Biochemist: The target is a DUF2703 domain-containing protein from a Hydrogenedentes bacterium.

Target sequence: MQIRLLIFKGCPSGPKAEQVLKEVLEEEGIKDPIEIIDVPDMETAIREHFLGSPTIQINGRDIEESRQHDAPCYGCRIYRTPEGDSGVPPKELIRSAIRKASDGNN

Starting binder: SKFTRKFIKEVEKGELTKKQILKKLEKLIKMLKKEGLYIFAKQIKSLLDYVKLEPMTKQILDHIAMRLKNLIKNAKVYKKRQALKKKKHHN

Co-folded model of the target and the binder:
Amino acid sequence: MQIRLLIFKGCPSGPKAEQVLKEVLEEEGIKDPIEIIDVPDMETAIREHFLGSPTIQINGRDIEESRQHDAPCYGCRIYRTPEGDSGVPPKELIRSAIRKASDGNN
Amino acid sequence: SKFTRKFIKEVEKGELTKKQILKKLEKLIKMLKKEGLYIFAKQIKSLLDYVKLEPMTKQILDHIAMRLKNLIKNAKVYKKRQALKKKKHHN
């Protein structure tokens, strides 16, 4: 399972998103490492299909399925959660994507 | 732009309240749209929306300053590339 965390260097939500991602991976028993990718410019954002900082991809797919075909964006990202808008992806969004990736081999 | 460079200095010096930062980000978005720099206006809009959600910590202020510095750099490169494209089409 390929796990990527794409962020702006120094993004305040970056360390928080990494911590949330690590917690979900541990809860799901996933031992694959997190690849942290710095997005320094618009060209990298386009190439990597960056949807704003932070972006999380499982096997090359964004964890937010509804946004999988959105245009790349060299900007800040906001996730809608049951508790409101946040710069950090909720655990359930990450968990759902991990479980889909695990089931997709079946 | 001189507005953006002054804004960066104000952020780095801690001279602005959250309300003042939000107002200046809104003004910057309008200025970028007026110049036809819609890609950069969208990027600053995303920063505005993010800043609305956050307390004004040193970390957030440093992030704002970094994003504004990137705007200056990237807008300059973009404008140069657009000027070159226009010269090719006129020839």
């Amino acid at each position: 399972m390929q796990i990527r965390l794409l962020i702006f260097k120094g993004c305040p939500s970056g360390p928080k998103a990494e911590q949330v991602l690590k917690e979900v991976l541990e809860e799901e028993g996933i031992k694959d490492p997190i690849e942290i990718i710095d997005v320094p410019d618009m060209e990298t954002a386009i190439r990597e299909h960056f949807l704003g900082s932070p972006t999380i991809q499982i096997n090359g797919r964004d964890i937010e399925e509804s946004r999988q075909h959105d245009a790349p964006c060299y900007g800040c990202r906001i996730y809608r959660t049951p508790e409101g808008d946040s710069g950090v992806p909720p655990k359930e969004l990450i968990r759902s994507a991990i479980r889909k990736a695990s089931d997709g081999n079946n | 732009s001189k507005f953006t460079r002054k804004f960066i200095k104000e952020v780095e010096k801690g001279e602005l309240t959250k309300k003042q930062i939000l107002k200046k980000l809104e003004k910057l978005i309008k200025m970028l749209k007026k110049e036809g720099l819609y890609i950069f206006a969208k990027q600053i809009k995303s920063l505005l929306d993010y800043v609305k959600l956050e307390p004004m910590t040193k970390q957030i202020l440093d992030h704002i300053a970094m994003r504004l510095k990137n705007l200056i750099k990237n807008a300059k490169v973009y404008k140069k590339r657009q000027a070159l494209k226009k010269k090719k089409h006129h020839n």

All structures and binding effects here are computed, and none has been tested experimentally.

What does the binder mutation H63F do?

Structural biologist: Predicted affinity rises, making this the running best. In helix 4, histidine lies against target F8, C11 and P12. Phenylalanine keeps those partners and adds C76, although binder Y50 stops packing against target S13. A larger, nonpolar ring probably suits this hydrophobic patch.

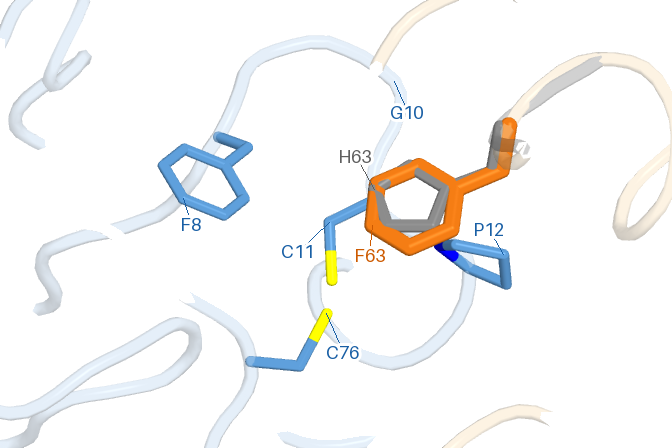
H63F beside target F8, C11, P12 and C76, with the old side chain gray, the new one orange and the target's residues blue. Dashes in these pictures mark polar contacts in a single prediction; the text counts only contacts that most of the models share.

Biochemist: What about L53R, in helix 3?

Structural biologist: It is predicted to bind worse, so leucine stays. Arginine forms a salt bridge with target D85 but gives up leucine's contacts with I78 and S86. The charge pair apparently cannot repay the lost packing.

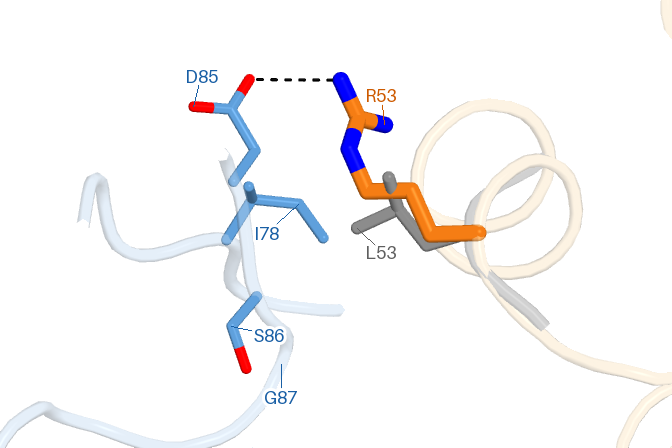
L53R near target I78, D85 and S86.

Biochemist: How do Q43I, S46T and L71W fare together?

Structural biologist: This mutant outperforms the running best in silico, and all three mutations carry forward. In helix 4, L71 has no stable partner, whereas tryptophan reaches target F8, Y74 and G75 and hydrogen-bonds to the Y74 backbone. In helix 3, I43 keeps glutamine's contact with target Y74, and T46 keeps serine's hydrogen bond to the target C76 backbone. Binder R67 shifts its hydrogen bond from the backbone of target Y74 to its side chain. The broad indole ring plausibly helps, but this comparison cannot apportion credit.

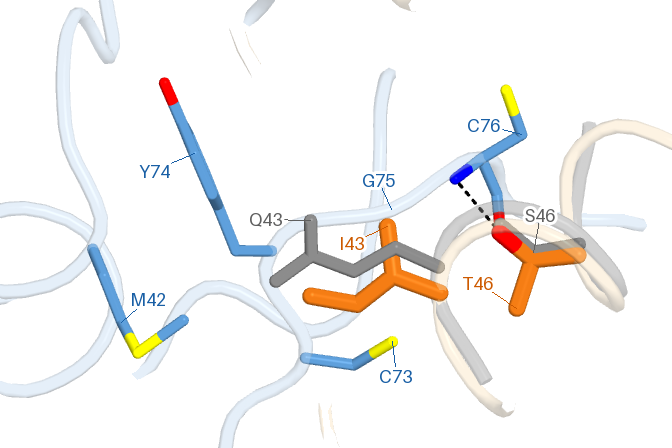
S46T and Q43I with target Y74, G75 and C76.

Biochemist: And Q59E with R67I?

Structural biologist: Predicted affinity falls, and neither is kept. These helix 4 positions still touch target P12 and F8, respectively, but isoleucine cannot replace arginine's hydrogen bond to target Y74. Binder N70 loses its bond to that tyrosine too, so the cost may lie in polar contacts.

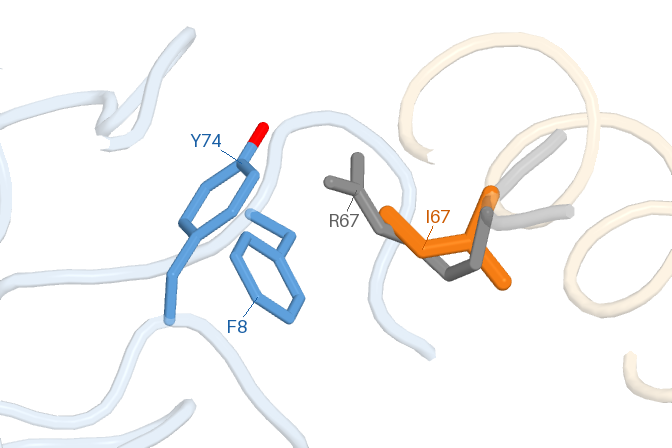
R67I next to target F8 and Y74.

Biochemist: What happens with T46V, D49W and F63Y?

Structural biologist: The mutant scores far below the running best and is dropped. Valine lacks the hydroxyl that bonds to the target C76 backbone. Tyrosine brings a hydroxyl into a largely nonpolar patch, and both it and binder W71 lose target F8. Binder R67 and N70 also stop bonding to target Y74. These losses seem to outweigh the gains in helix 3, where W49 engages target I78, R80 and D85 while aspartate only grazes I78.

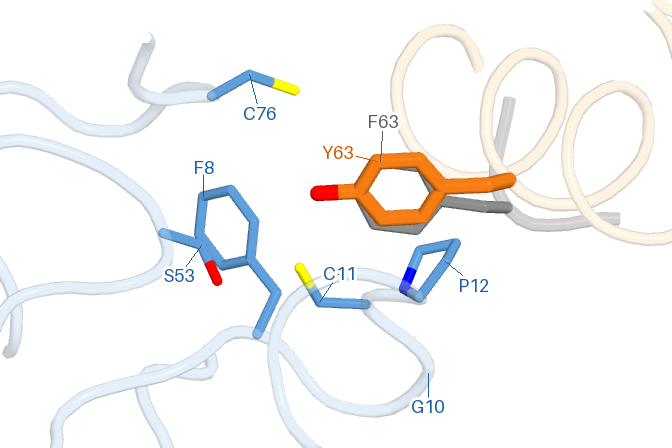
F63Y among target F8, G10, C11, P12 and C76.

Biochemist: How about I39Y, L47W and N74Y?

Structural biologist: Predicted affinity decreases sharply, so the running best stands. Binder Y39 retains target M42, and the binder's new tyrosine at 74 rests against that methionine too. However, W47 only skims target G75 and C76, where leucine sits against C76, and binder F63 and W71 lose target G10 and F8, respectively. The added bulk may disturb the fit nearby.

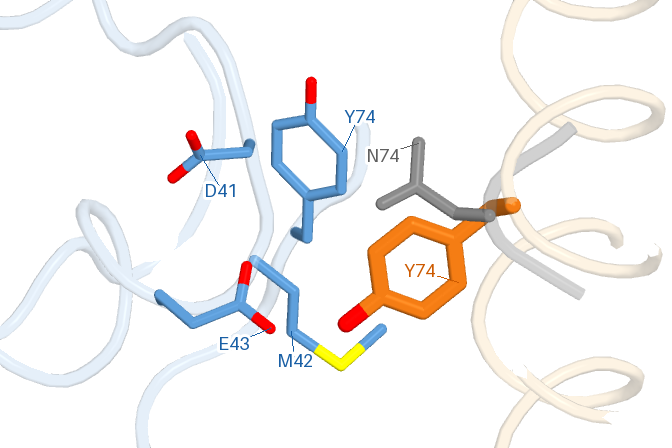
Binder mutation N74Y near target D41, M42 and the target's own Y74.

Biochemist: What does I43V do alone?

Structural biologist: It underperforms in silico, and isoleucine stays. Both side chains meet target Y74, so the contacts don't explain the difference. Valine, one carbon smaller, may cover less of the ring.

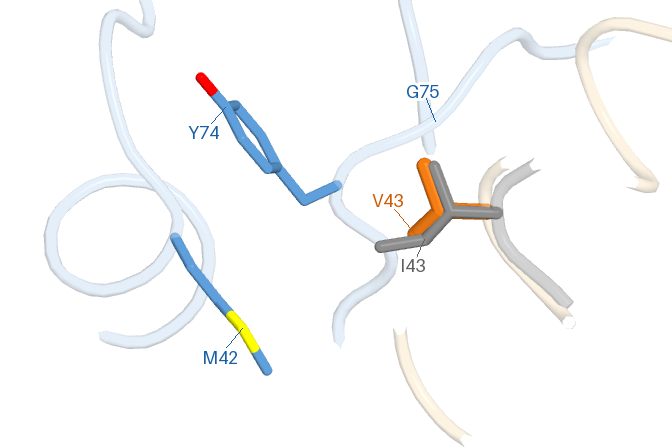
I43V beside target M42, Y74 and G75.

Biochemist: And L53I?

Structural biologist: Predicted affinity is essentially unchanged, so the running best keeps leucine. Either isomer contacts target I78, D85 and S86, suggesting that this spot tolerates different branching.

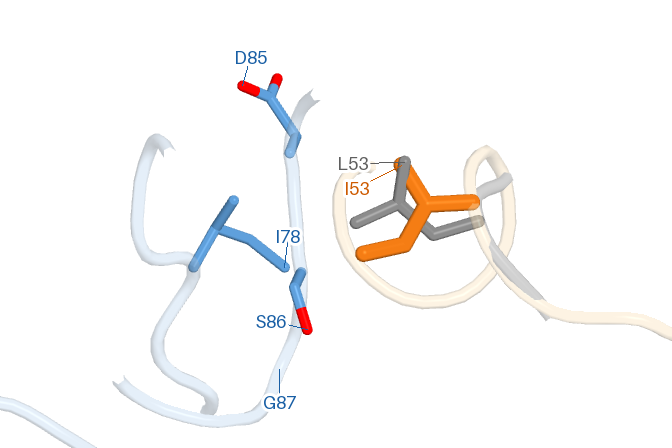
L53I against target I78, D85 and S86.

Biochemist: What if T46S restores the original serine?

Structural biologist: That is predicted to bind worse, so threonine remains. Serine still bonds to the target C76 backbone and also touches G75. Yet binder R67 and W71 lose their hydrogen bonds to target Y74, and W71 leaves target F8. Threonine's methyl group may help hold the surrounding interface in register.

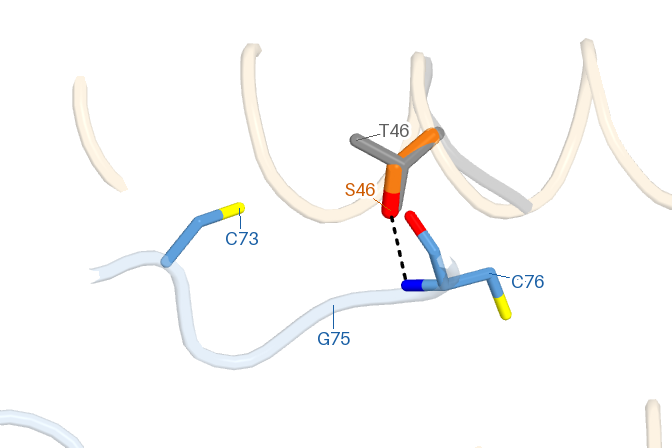
T46S with target C73, G75 and C76.

Biochemist: How does L53I do when paired with N70V?

Structural biologist: Predicted affinity increases, and the pair joins the running best. I53 keeps leucine's partners. In helix 4, V70 only brushes target Y74, giving up asparagine's hydrogen bond. Since L53I alone is neutral, N70V or the combination is the likely source. The contacts don't explain the gain.

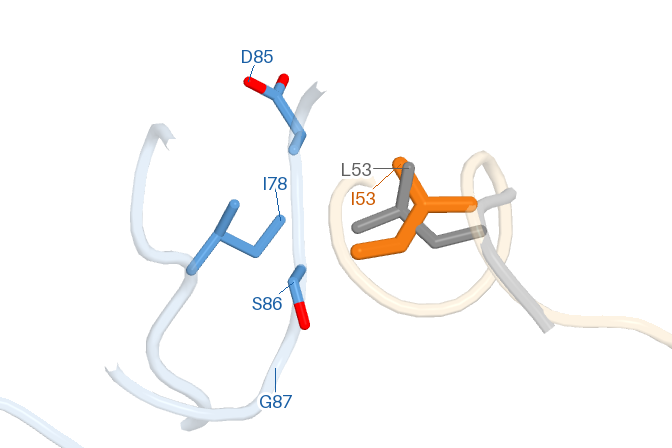
L53I alongside target I78, D85, S86 and G87.

Biochemist: What comes of I53Y with F63K?

Structural biologist: Predicted affinity falls steeply, and both are discarded. The mutant cannot be placed reliably on the target, so its contacts are unknown. Lysine would put a charge where phenylalanine covers target F8, P12 and C76, and tyrosine might crowd isoleucine's site by target I78.

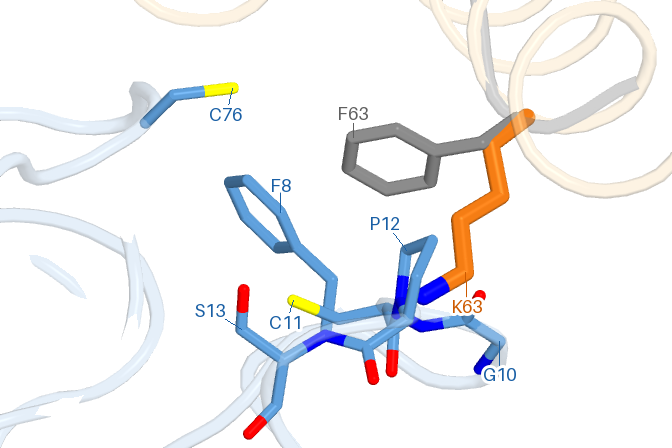
F63K, laid onto the earlier design's pose, near target F8, C11, P12 and C76.

Biochemist: And K58E with Q59E?

Structural biologist: The mutant scores level with the running best, which stays as it is. Binder position 58 has no lasting contact with either charge, and E59 touches target P12 as glutamine does. That tolerance hints that R67I is the costlier half of the earlier Q59E and R67I pair.

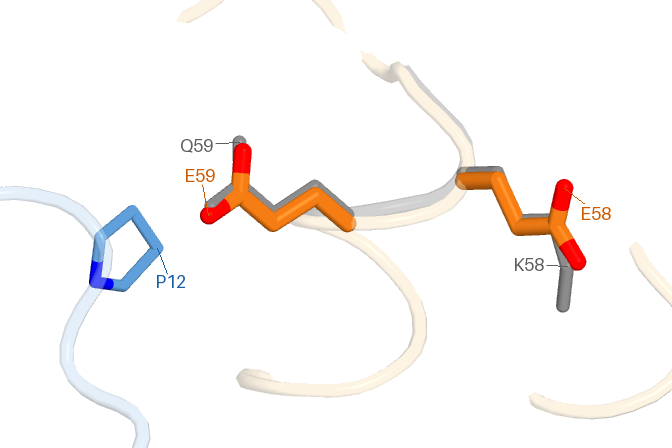
Q59E and K58E with target P12.

Biochemist: What about K42R, N74E and K87G?

Structural biologist: Predicted binding hardly moves, and none is adopted. Binder N74 only grazes target Y74, while glutamate meets target D41 and bonds to the M42 backbone. Binder R42 just reaches target A71, and binder position 87 remains without a partner. Added polar contacts may only repay the cost of displacing water.

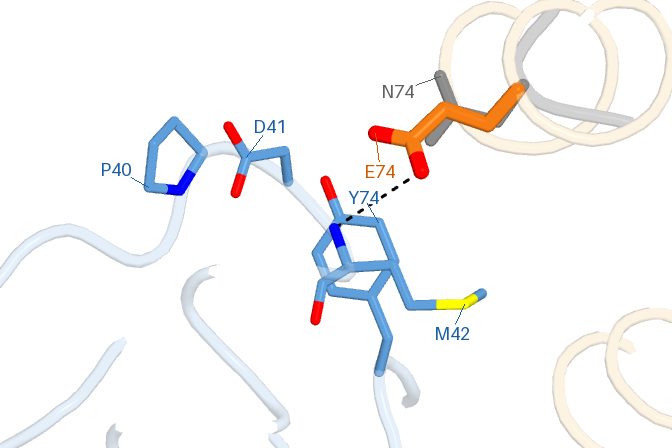
N74E near target D41, M42 and Y74.

Biochemist: How do I53R, R67V and N74L turn out?

Structural biologist: They underperform badly in silico and are left behind. No dependable binding arrangement emerges. Arginine at 53 is already unfavorable alone, and valine cannot supply R67's hydrogen bond to target Y74, so both are suspects. The part N74L plays is unclear.

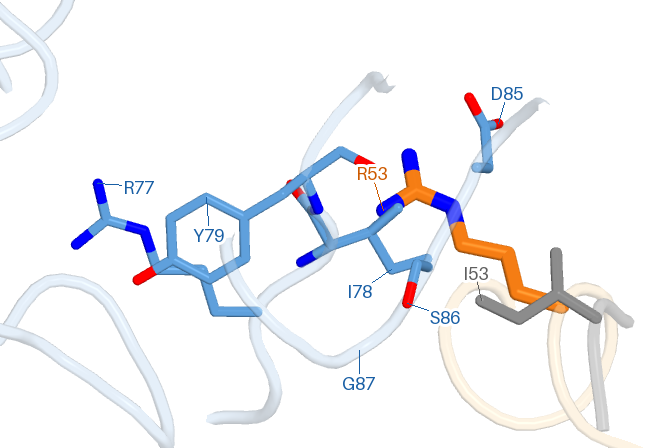
I53R, overlaid on the earlier design's pose, beside target I78, D85 and S86.

Biochemist: What is the effect of Q59N with F63I?

Structural biologist: Predicted affinity decreases, so Q59 and F63 stay. The shorter asparagine loses target P12. Isoleucine keeps target G10 and P12 but misses F8, C11 and C76, suggesting that this patch needs a ring's reach as well as hydrophobicity.

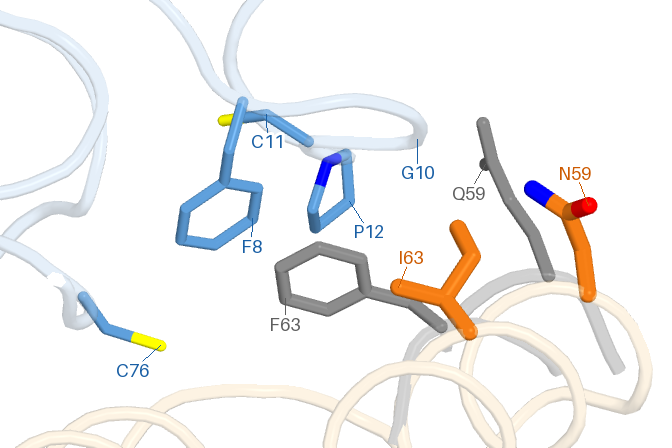
F63I and Q59N with target F8, G10, C11, P12 and C76.

Biochemist: And Y50S, I53V and R67I?

Structural biologist: This mutant is predicted to bind far worse and is set aside. Its placement is too uncertain to read contacts from. All three side chains shrink, which could remove Y50's packing against target C76, loosen the fit at target I78 and eliminate R67's bond to target Y74.

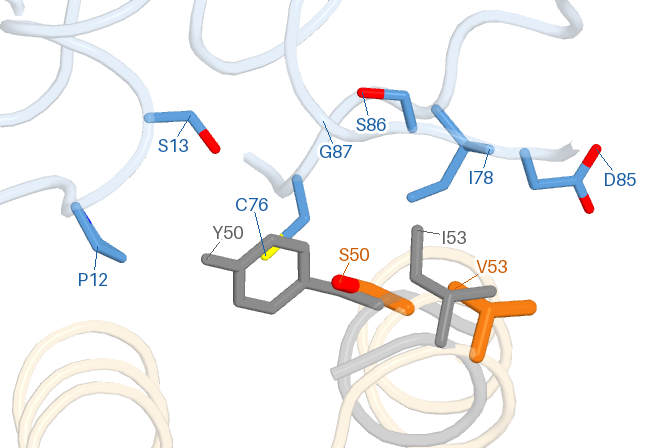
I53V and Y50S near target C76, I78, D85 and S86.

Biochemist: What do T46Y and W71M do?

Structural biologist: Predicted affinity falls a long way, and neither carries forward. Tyrosine touches target C73, G75 and C76 but lacks threonine's backbone hydrogen bond. Methionine keeps none of tryptophan's contacts with target F8, Y74 and G75. Losing both attachments to the target backbone probably contributes.

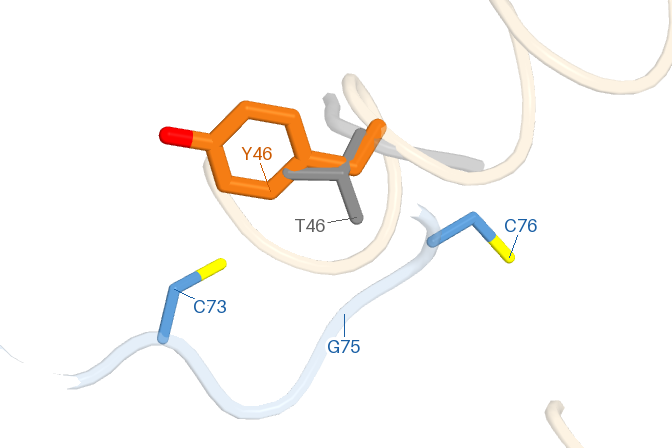
T46Y beside target C73, G75 and C76.

Biochemist: How does I43M compare?

Structural biologist: It scores below the running best, so isoleucine is retained. Methionine keeps target Y74 and adds M42, but binder R67 and W71 lose their hydrogen bonds to that tyrosine. The longer, flexible chain may support it less well.

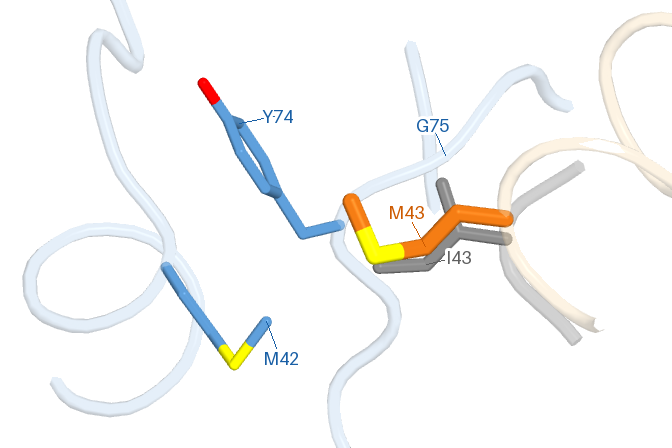
I43M with target M42, Y74 and G75.

Biochemist: And F40L with T46S?

Structural biologist: The pair underperforms in silico and is not kept. In helix 3, leucine loses phenylalanine's contact with target M42, and neighboring binder I39 loses it too. Serine preserves threonine's contacts, but again binder R67 loses its bond to target Y74 and W71 leaves target F8. Because T46S is unfavorable alone, F40L's share is uncertain.

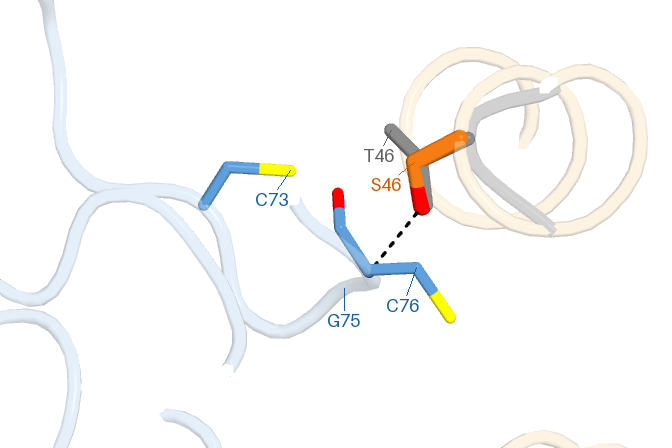
T46S next to target C73, G75 and C76.

Biochemist: Which design is best overall?

Structural biologist: The one carrying Q43I, S46T, L53I, H63F, N70V and L71W. It is predicted to bind far better than the starting design, with a confidently modeled interface.

Its sequence: SKFTRKFIKEVEKGELTKKQILKKLEKLIKMLKKEGLYIFAKIIKTLLDYVKIEPMTKQILDFIAMRLKVWIKNAKVYKKRQALKKKKHHN

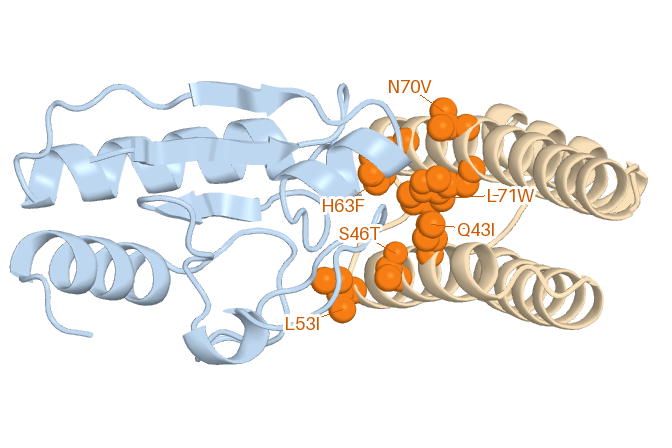
The whole final complex, with the target pale blue, the binder pale orange and side chains that differ from the start as orange spheres.

Biochemist: So what does this target want from a binder?

Structural biologist: The predictions favor nonpolar packing from helices 3 and 4 against the target's loops, secured by hydrogen bonds. On helix 4, that means phenylalanine at 63 over target F8, G10, C11, P12 and C76, with arginine at 67 and tryptophan at 71 both touching target F8 and bonding to Y74. Valine appears favored at 70, for unclear reasons.

On helix 3, they favor threonine at 46 for the target C76 backbone, isoleucine at 43 against target Y74, and isoleucine or leucine at 53 by target I78. Binder Y50 covers target C76, and I39 and F40 cover target M42, though none of these three is varied alone.

The predictions argue against arginine at 53, serine at 46, and valine or methionine at 43. Combined mutants also caution against replacing F63, R67 or W71, or adding several bulky rings at once. A new contact seems to be worth little when it disturbs those around target F8, Y74 and C76.